Mutating a nanobody against tRNA pseudouridine synthase A

The target, tRNA pseudouridine synthase A from Clostridia: MRYKITVEYFGKNYSGWQTQKNGIGIQHVLESALSELLAQPVMVVGSGRTDAGVHAMGQVAHFDAQTPIPPEKIAFAANTVLPEDIKIKSCEPAPPDFHAQYGAKRKTYLYKTYVSRSASPLRDSHYAQIIPPVDIEAMRRSAKALIGKHDFIAFSASGRTVKTTVREIYRLDITENGDEIYFEIEGNGFLYNMVRIIVGTLVYVGKGKLPESITEEMLASGSRVTGGKTFPPQGLYLKDVTYQ

The starting nanobody: QVQLVESGGGPVEAGGSLRLSCAASGRTFIPLAMAWFRQAPGKEREFLSVLFWFLGRQSIADSVKGRFTMSRDPAKITVYLQMNGLKPEDTAVYYCAARGPRSWGDSPDESLYDDWGQGTQVTVSS

The site centred on a target helix running through His28, Glu31, Ser32 and Glu36, with loops on either side and Val81 nearby. The nanobody's CDR1 lay near the His28 end, CDR2 gathered around Glu36, and CDR3 reached from Glu31 to Pro41. Residues are numbered sequentially along each chain, not by an antibody scheme. All structures and outcomes here were computed, and none was measured in an assay.

The first variant put tyrosine in place of Leu55 in CDR2, and it was predicted to outperform the start. Leucine had touched only the target's Glu36. Tyrosine kept that packing and the backbone hydrogen bond, reached target Leu37 and Val81, and hydrogen-bonded to the backbone of Ala77. The longer, flat side chain probably covered a hydrophobic patch that leucine fell short of. The mutation was kept.

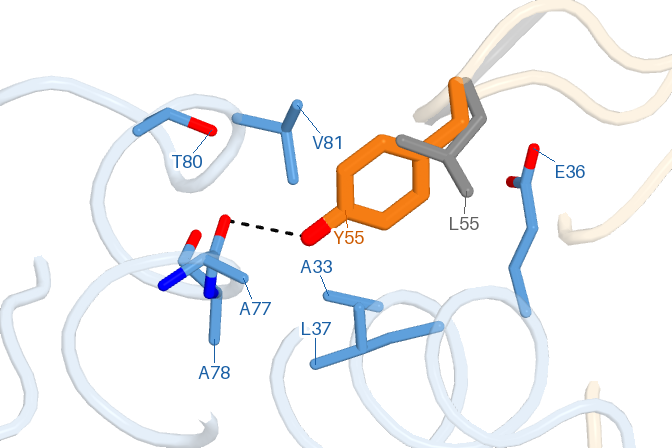
Tyrosine in place of Leu55 near target Glu36, Leu37, Ala77 and Val81, with the old side chain gray, the new one orange and the target's residues blue. These views use one predicted model apiece and draw its polar contacts as dashes; some don't hold up in repeat predictions, and the text doesn't count them.

Next came tyrosine in place of Phe52, leucine in place of Tyr55, phenylalanine in place of Trp104 and serine in place of Pro108. By the model's reckoning, this was a far weaker binder than the best design so far. It could not be placed reliably on the target. Undoing the first mutation may have contributed, as may shrinking Trp104, which had lain against target Ser35, Ala39, Gln40 and Pro41.

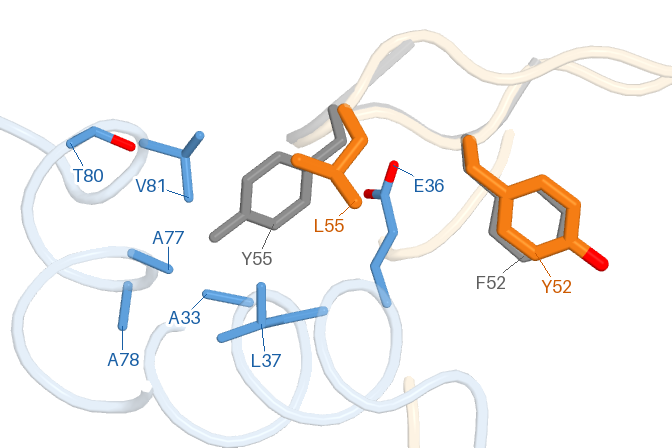
Leucine in place of Tyr55 and tyrosine in place of Phe52, with target Glu36, Leu37 and Val81.

Phenylalanine in place of both Leu32 and Tyr55, with serine in place of Asp106 and asparagine in place of Ser107, came out stronger in the prediction. In CDR1, leucine had packed on target Ser32, whereas the ring also covered Ser35 and Glu36. The binder's Phe55 held the hydrophobic patch without the hydrogen bond to Ala77, suggesting that the hydroxyl was dispensable. Positions 106 and 107 made no lasting contact, and some packing on target Ile24 and His28 disappeared. All four mutations went forward, with the credit undivided.

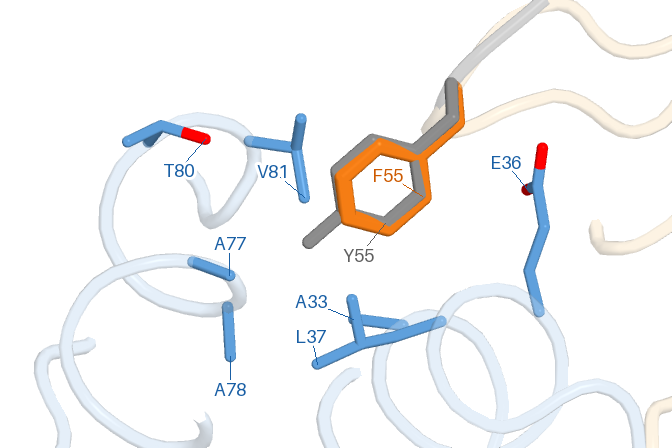
Phenylalanine in place of Tyr55, with target Glu36, Leu37, Ala77 and Val81.

A variant with leucine in place of Ile30, methionine in place of Phe54, histidine in place of Phe55 and lysine in place of Arg102 was predicted to underperform badly. No dependable complex emerged. Phe54 had rested on target Val29, Ser32, Ala33 and Val81, and Arg102 had formed a salt bridge with Glu31. A flexible methionine and a polar histidine may have suited that largely nonpolar surface less well than two phenyl rings.

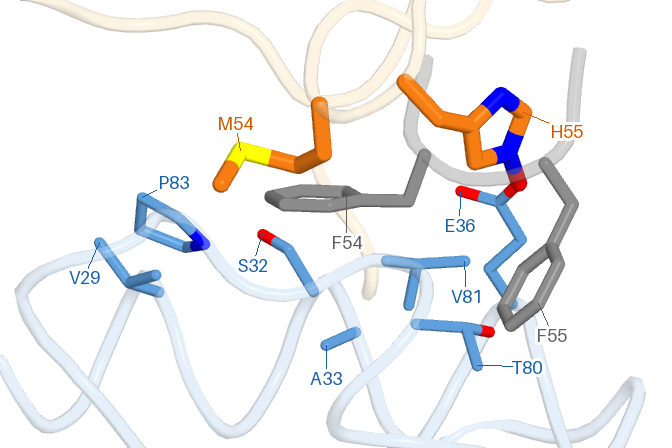
Methionine in place of Phe54 and histidine in place of Phe55, with target Val29, Ala33, Glu36 and Val81.

With arginine in place of Phe29 alone, the model expected a weaker binder than the best design so far. Both side chains only grazed target Ile24, and the binder's Ile30 gained packing there, so the contacts did not explain the loss.

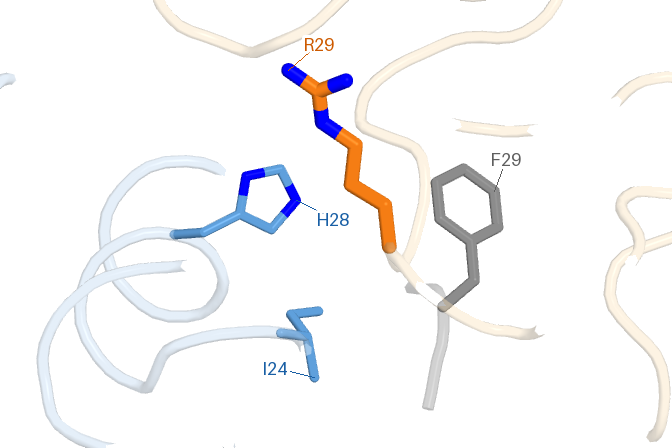
Arginine in place of Phe29, with target Ile24 and His28.

Valine in place of Thr28, leucine in place of Phe52, and isoleucine in place of both Phe54 and Arg57 scored as far weaker in the prediction. The binding position was left uncertain. Thr28 and Arg57 had only brushed the target, so the likelier cost was losing the two CDR2 rings, Phe52 against target Glu36 and Phe54 between Val29 and Val81.

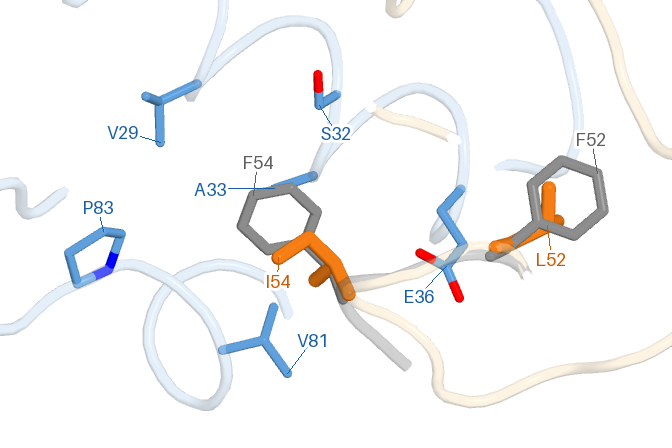
Isoleucine in place of Phe54 and leucine in place of Phe52, overlaid on the earlier design's pose, with target Val29, Glu36 and Val81.

Arginine in place of Phe29 returned alongside leucine in place of Thr28 and serine in place of Gly100, and the binder was predicted to outperform the best design so far. This time Arg29 hydrogen-bonded to the backbone of target Asn13 and packed on Asn13 and Ile24, while the binder's Ile30 gained Tyr14, Ile24 and Val29. Leu28 and Ser100 had no persistent contact. Since arginine alone had hurt, one or both companions may have helped by adjusting the loops. All three were carried forward.

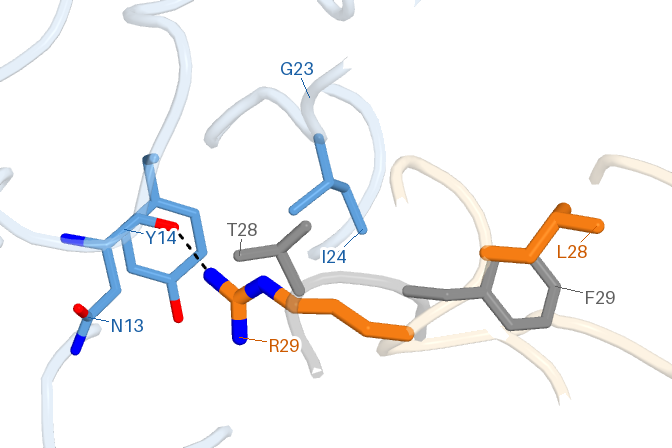
Arginine in place of Phe29 and leucine in place of Thr28, with target Asn13, Tyr14 and Ile24.

The model rated phenylalanine in place of Arg27, methionine in place of Phe54, leucine in place of Phe55 and valine in place of Pro101 as a much weaker binder. It found no convincing arrangement. All three loops had been disturbed at contact points, including Arg27 on target Thr19 and Gly23 and Pro101 on Glu31 and Ser32, so no single cause stood out.

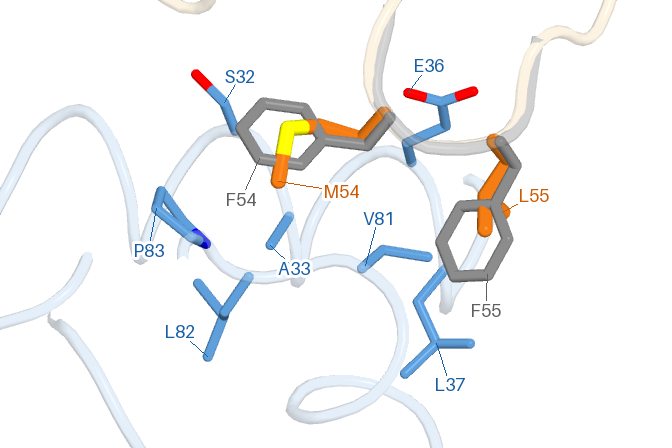
Methionine in place of Phe54 and leucine in place of Phe55, with target Ala33, Glu36, Leu37 and Val81.

Lysine in place of Arg27, phenylalanine in place of Ile30, isoleucine in place of Phe54 and tyrosine in place of Pro101 gave far weaker predicted binding. Again the complex was unresolved. The binder's Ile30 and Pro101 had sat against the target helix, where bulky rings may not have fitted, and the ring at 54 was gone too.

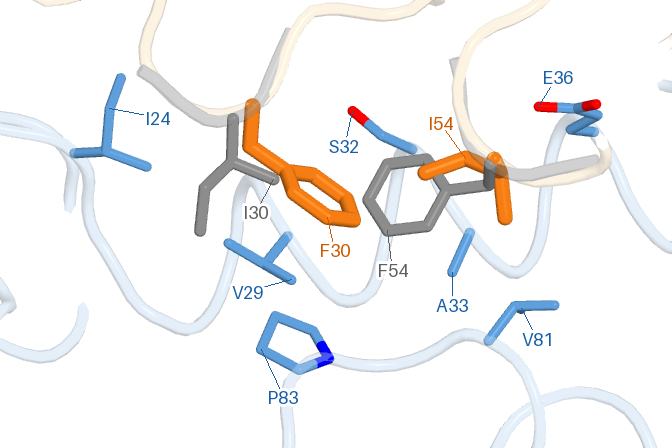
Isoleucine in place of Phe54 and phenylalanine in place of Ile30, with target Ile24, Val29, Ala33 and Val81.

A variant carrying phenylalanine in place of Arg29, leucine in place of Phe55, and arginine in place of both Pro101 and Trp104 was computed to fall far behind, with no trustworthy pose. It removed the side chain bonded to target Asn13 and put charges where nonpolar rings had packed, either of which could have been costly.

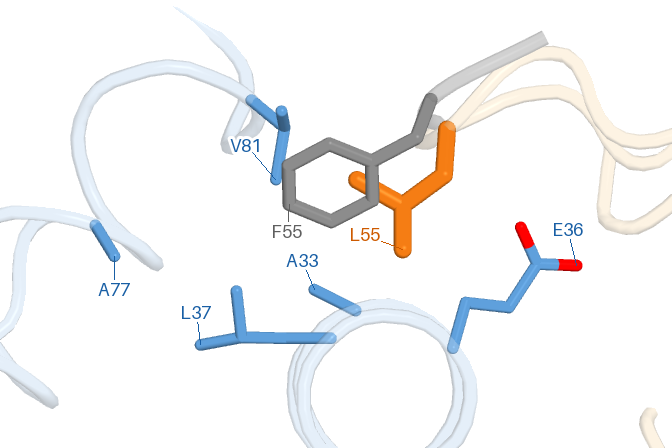
Leucine in place of Phe55, with target Glu36, Leu37 and Val81.

By the model's estimate, phenylalanine in place of Arg29, tyrosine in place of Phe52, leucine in place of Phe55 and phenylalanine in place of Trp104 made a far weaker binder. Here the losses were visible. The binder's Phe29 had no steady contact, Leu55 missed target Leu37 and Val81, and Phe104 retained only Pro41. Tyr52 still packed on target Glu36, so the reduced coverage elsewhere looked more responsible.

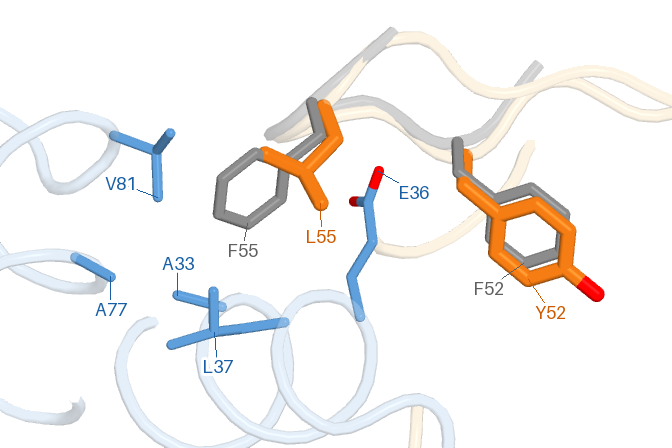
Leucine in place of Phe55 and tyrosine in place of Phe52, with target Glu36, Leu37 and Val81.

Tyrosine in place of Phe52, histidine in place of Arg57, and leucine in place of both Pro101 and Trp104 was far weaker in the calculation. The nanobody had no well-defined placement. Arg57 had by then been hydrogen-bonding to the backbone of target Glu36, and leucine probably could not span the surface that tryptophan had covered.

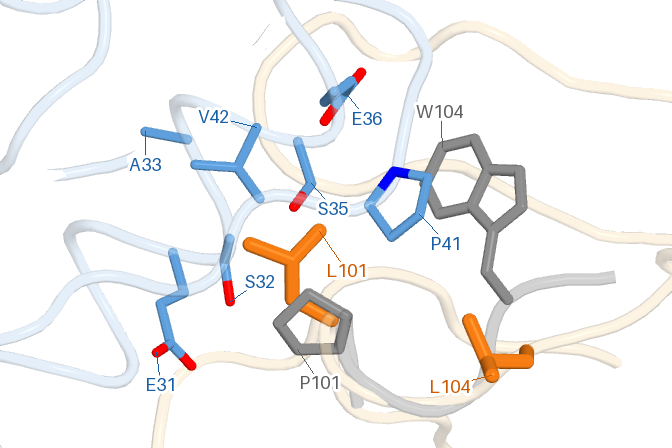
Leucine in place of Pro101 and Trp104, overlaid on the earlier design's pose, with target Glu31, Ser32, Ser35 and Pro41.

With only isoleucine in place of Pro101, the binder was predicted to underperform by a wide margin. Proline had packed on target Glu31 and Ser32, but isoleucine met Ser35 instead, and over in CDR1, Arg29 lost its hold on target Asn13. Proline's compact ring and restricted backbone probably helped seat the whole nanobody.

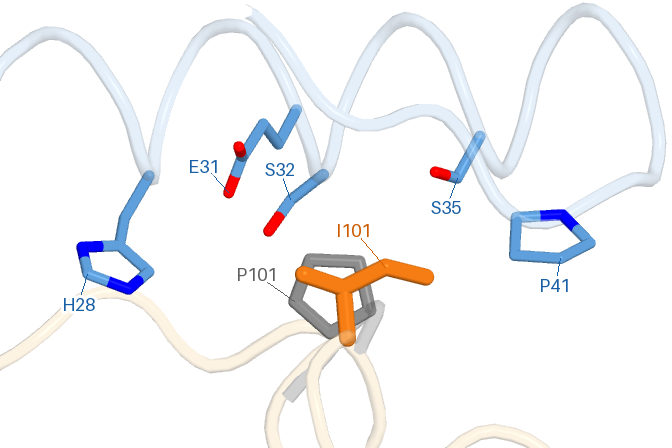
Isoleucine in place of Pro101, with target Glu31, Ser32 and Ser35.

Leucine in place of the binder's Phe32, also alone, made a far weaker binder in the model. Leucine kept target Glu36 but lost Ser32 and Ser35, and CDR1 let go of Asn13 and Tyr14. New contacts from the binder's Trp53 and Pro101 did not compensate. This isolated the value of Phe32, whose flat ring seemed to suit the small serines on the helix face.

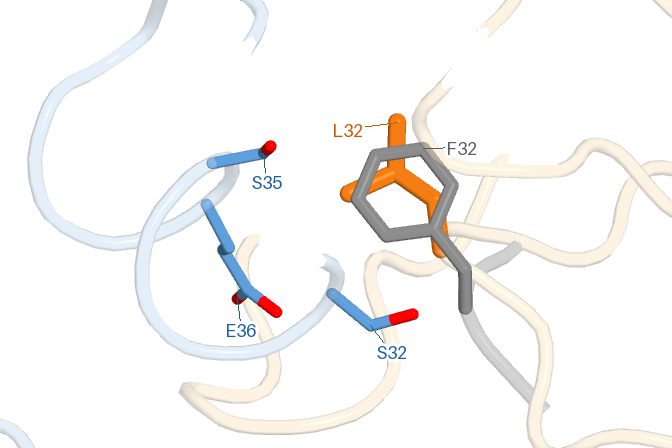
Leucine in place of the binder's Phe32, with target Ser32, Ser35 and Glu36.

Phenylalanine in place of Arg29, glycine in place of Phe52, leucine in place of Phe54 and aspartate in place of Ser100 proved far weaker in the prediction. The nanobody shifted. Gly52 scarcely reached target Glu36, Leu54 lost Val29 and Ser32, and the bond to Asn13 vanished. The binder's Phe55 and Arg57 found new contacts, apparently too little to make up for these losses.

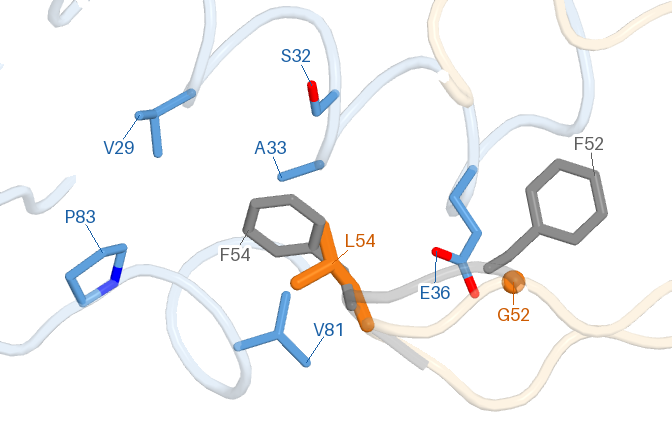
Leucine in place of Phe54 and glycine in place of Phe52, with target Val29, Ser32, Glu36 and Val81.

Leucine in place of Ile30, tyrosine in place of Phe55 and aspartate in place of Arg57 were expected to underperform severely, and gave no reliable structure. Tyrosine had been accommodated at 55 earlier, so suspicion fell on reshaping the binder's Ile30 or on placing a negative charge near target Glu36.

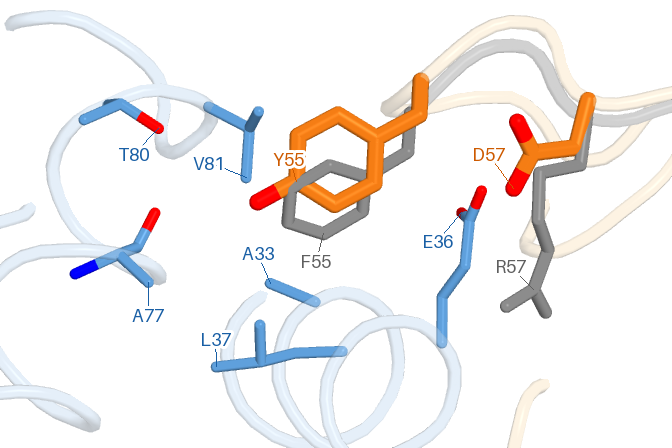
Tyrosine in place of Phe55 and aspartate in place of Arg57, overlaid on the earlier design's pose, with target Glu36, Leu37 and Val81.

The model judged threonine in place of Pro31, leucine in place of Gly56 and asparagine in place of Arg57 a far weaker binder, and could not settle on a pose. Pro31 and Gly56 had made little or no contact, but these residue types often set loop shape. Asparagine may also have been too short to reproduce arginine's bond to target Glu36.

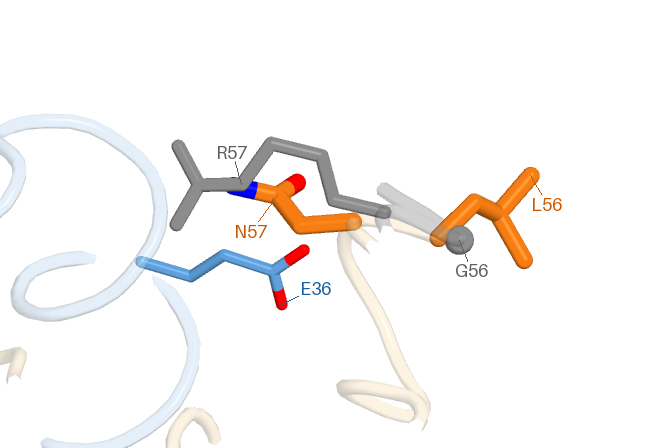
Leucine in place of Gly56 and asparagine in place of Arg57, overlaid on the earlier design's pose, with target Glu36.

The best design overall was the seventh variant, predicted to bind far better than the start and with a confidently modelled interface. It differed from the start by Leu28, Arg29, Phe32, Phe55, Ser100, Ser106 and Asn107.

Its sequence: QVQLVESGGGPVEAGGSLRLSCAASGRLRIPFAMAWFRQAPGKEREFLSVLFWFFGRQSIADSVKGRFTMSRDPAKITVYLQMNGLKPEDTAVYYCAARSPRSWGSNPDESLYDDWGQGTQVTVSS

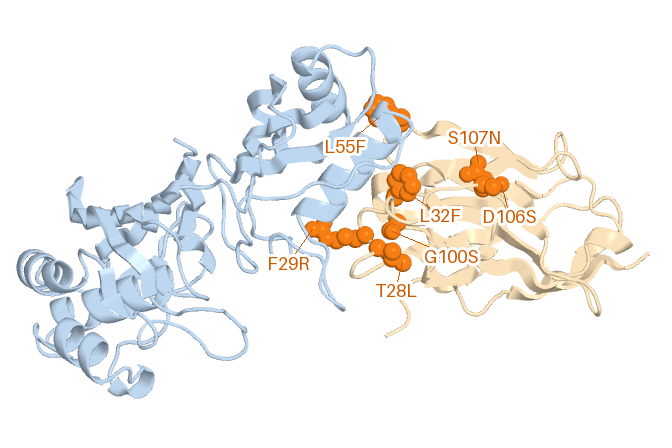
The final complex, with the target pale blue, the binder pale orange and the side chains that differ from the start as orange spheres.

The predictions favored a binder that laid rings along the target helix. Single mutations supported phenylalanine at binder position 32 over target Ser32 and Ser35, proline at 101 against Glu31 and Ser32, and an aromatic at 55 reaching Leu37 and Val81. The binder's Phe52, Phe54, Trp104 and Ile30 completed the packing, though they were changed only in combinations. Polar anchors came from binder Arg102 to target Glu31, Arg57 to the Glu36 backbone, and Arg29 to Asn13, the last seen only with Leu28 and Ser100 present. The changes to avoid, on these predictions, were trading the contact aromatics for smaller or aliphatic side chains, replacing Pro101 and, less certainly, bringing an acidic residue close to target Glu36.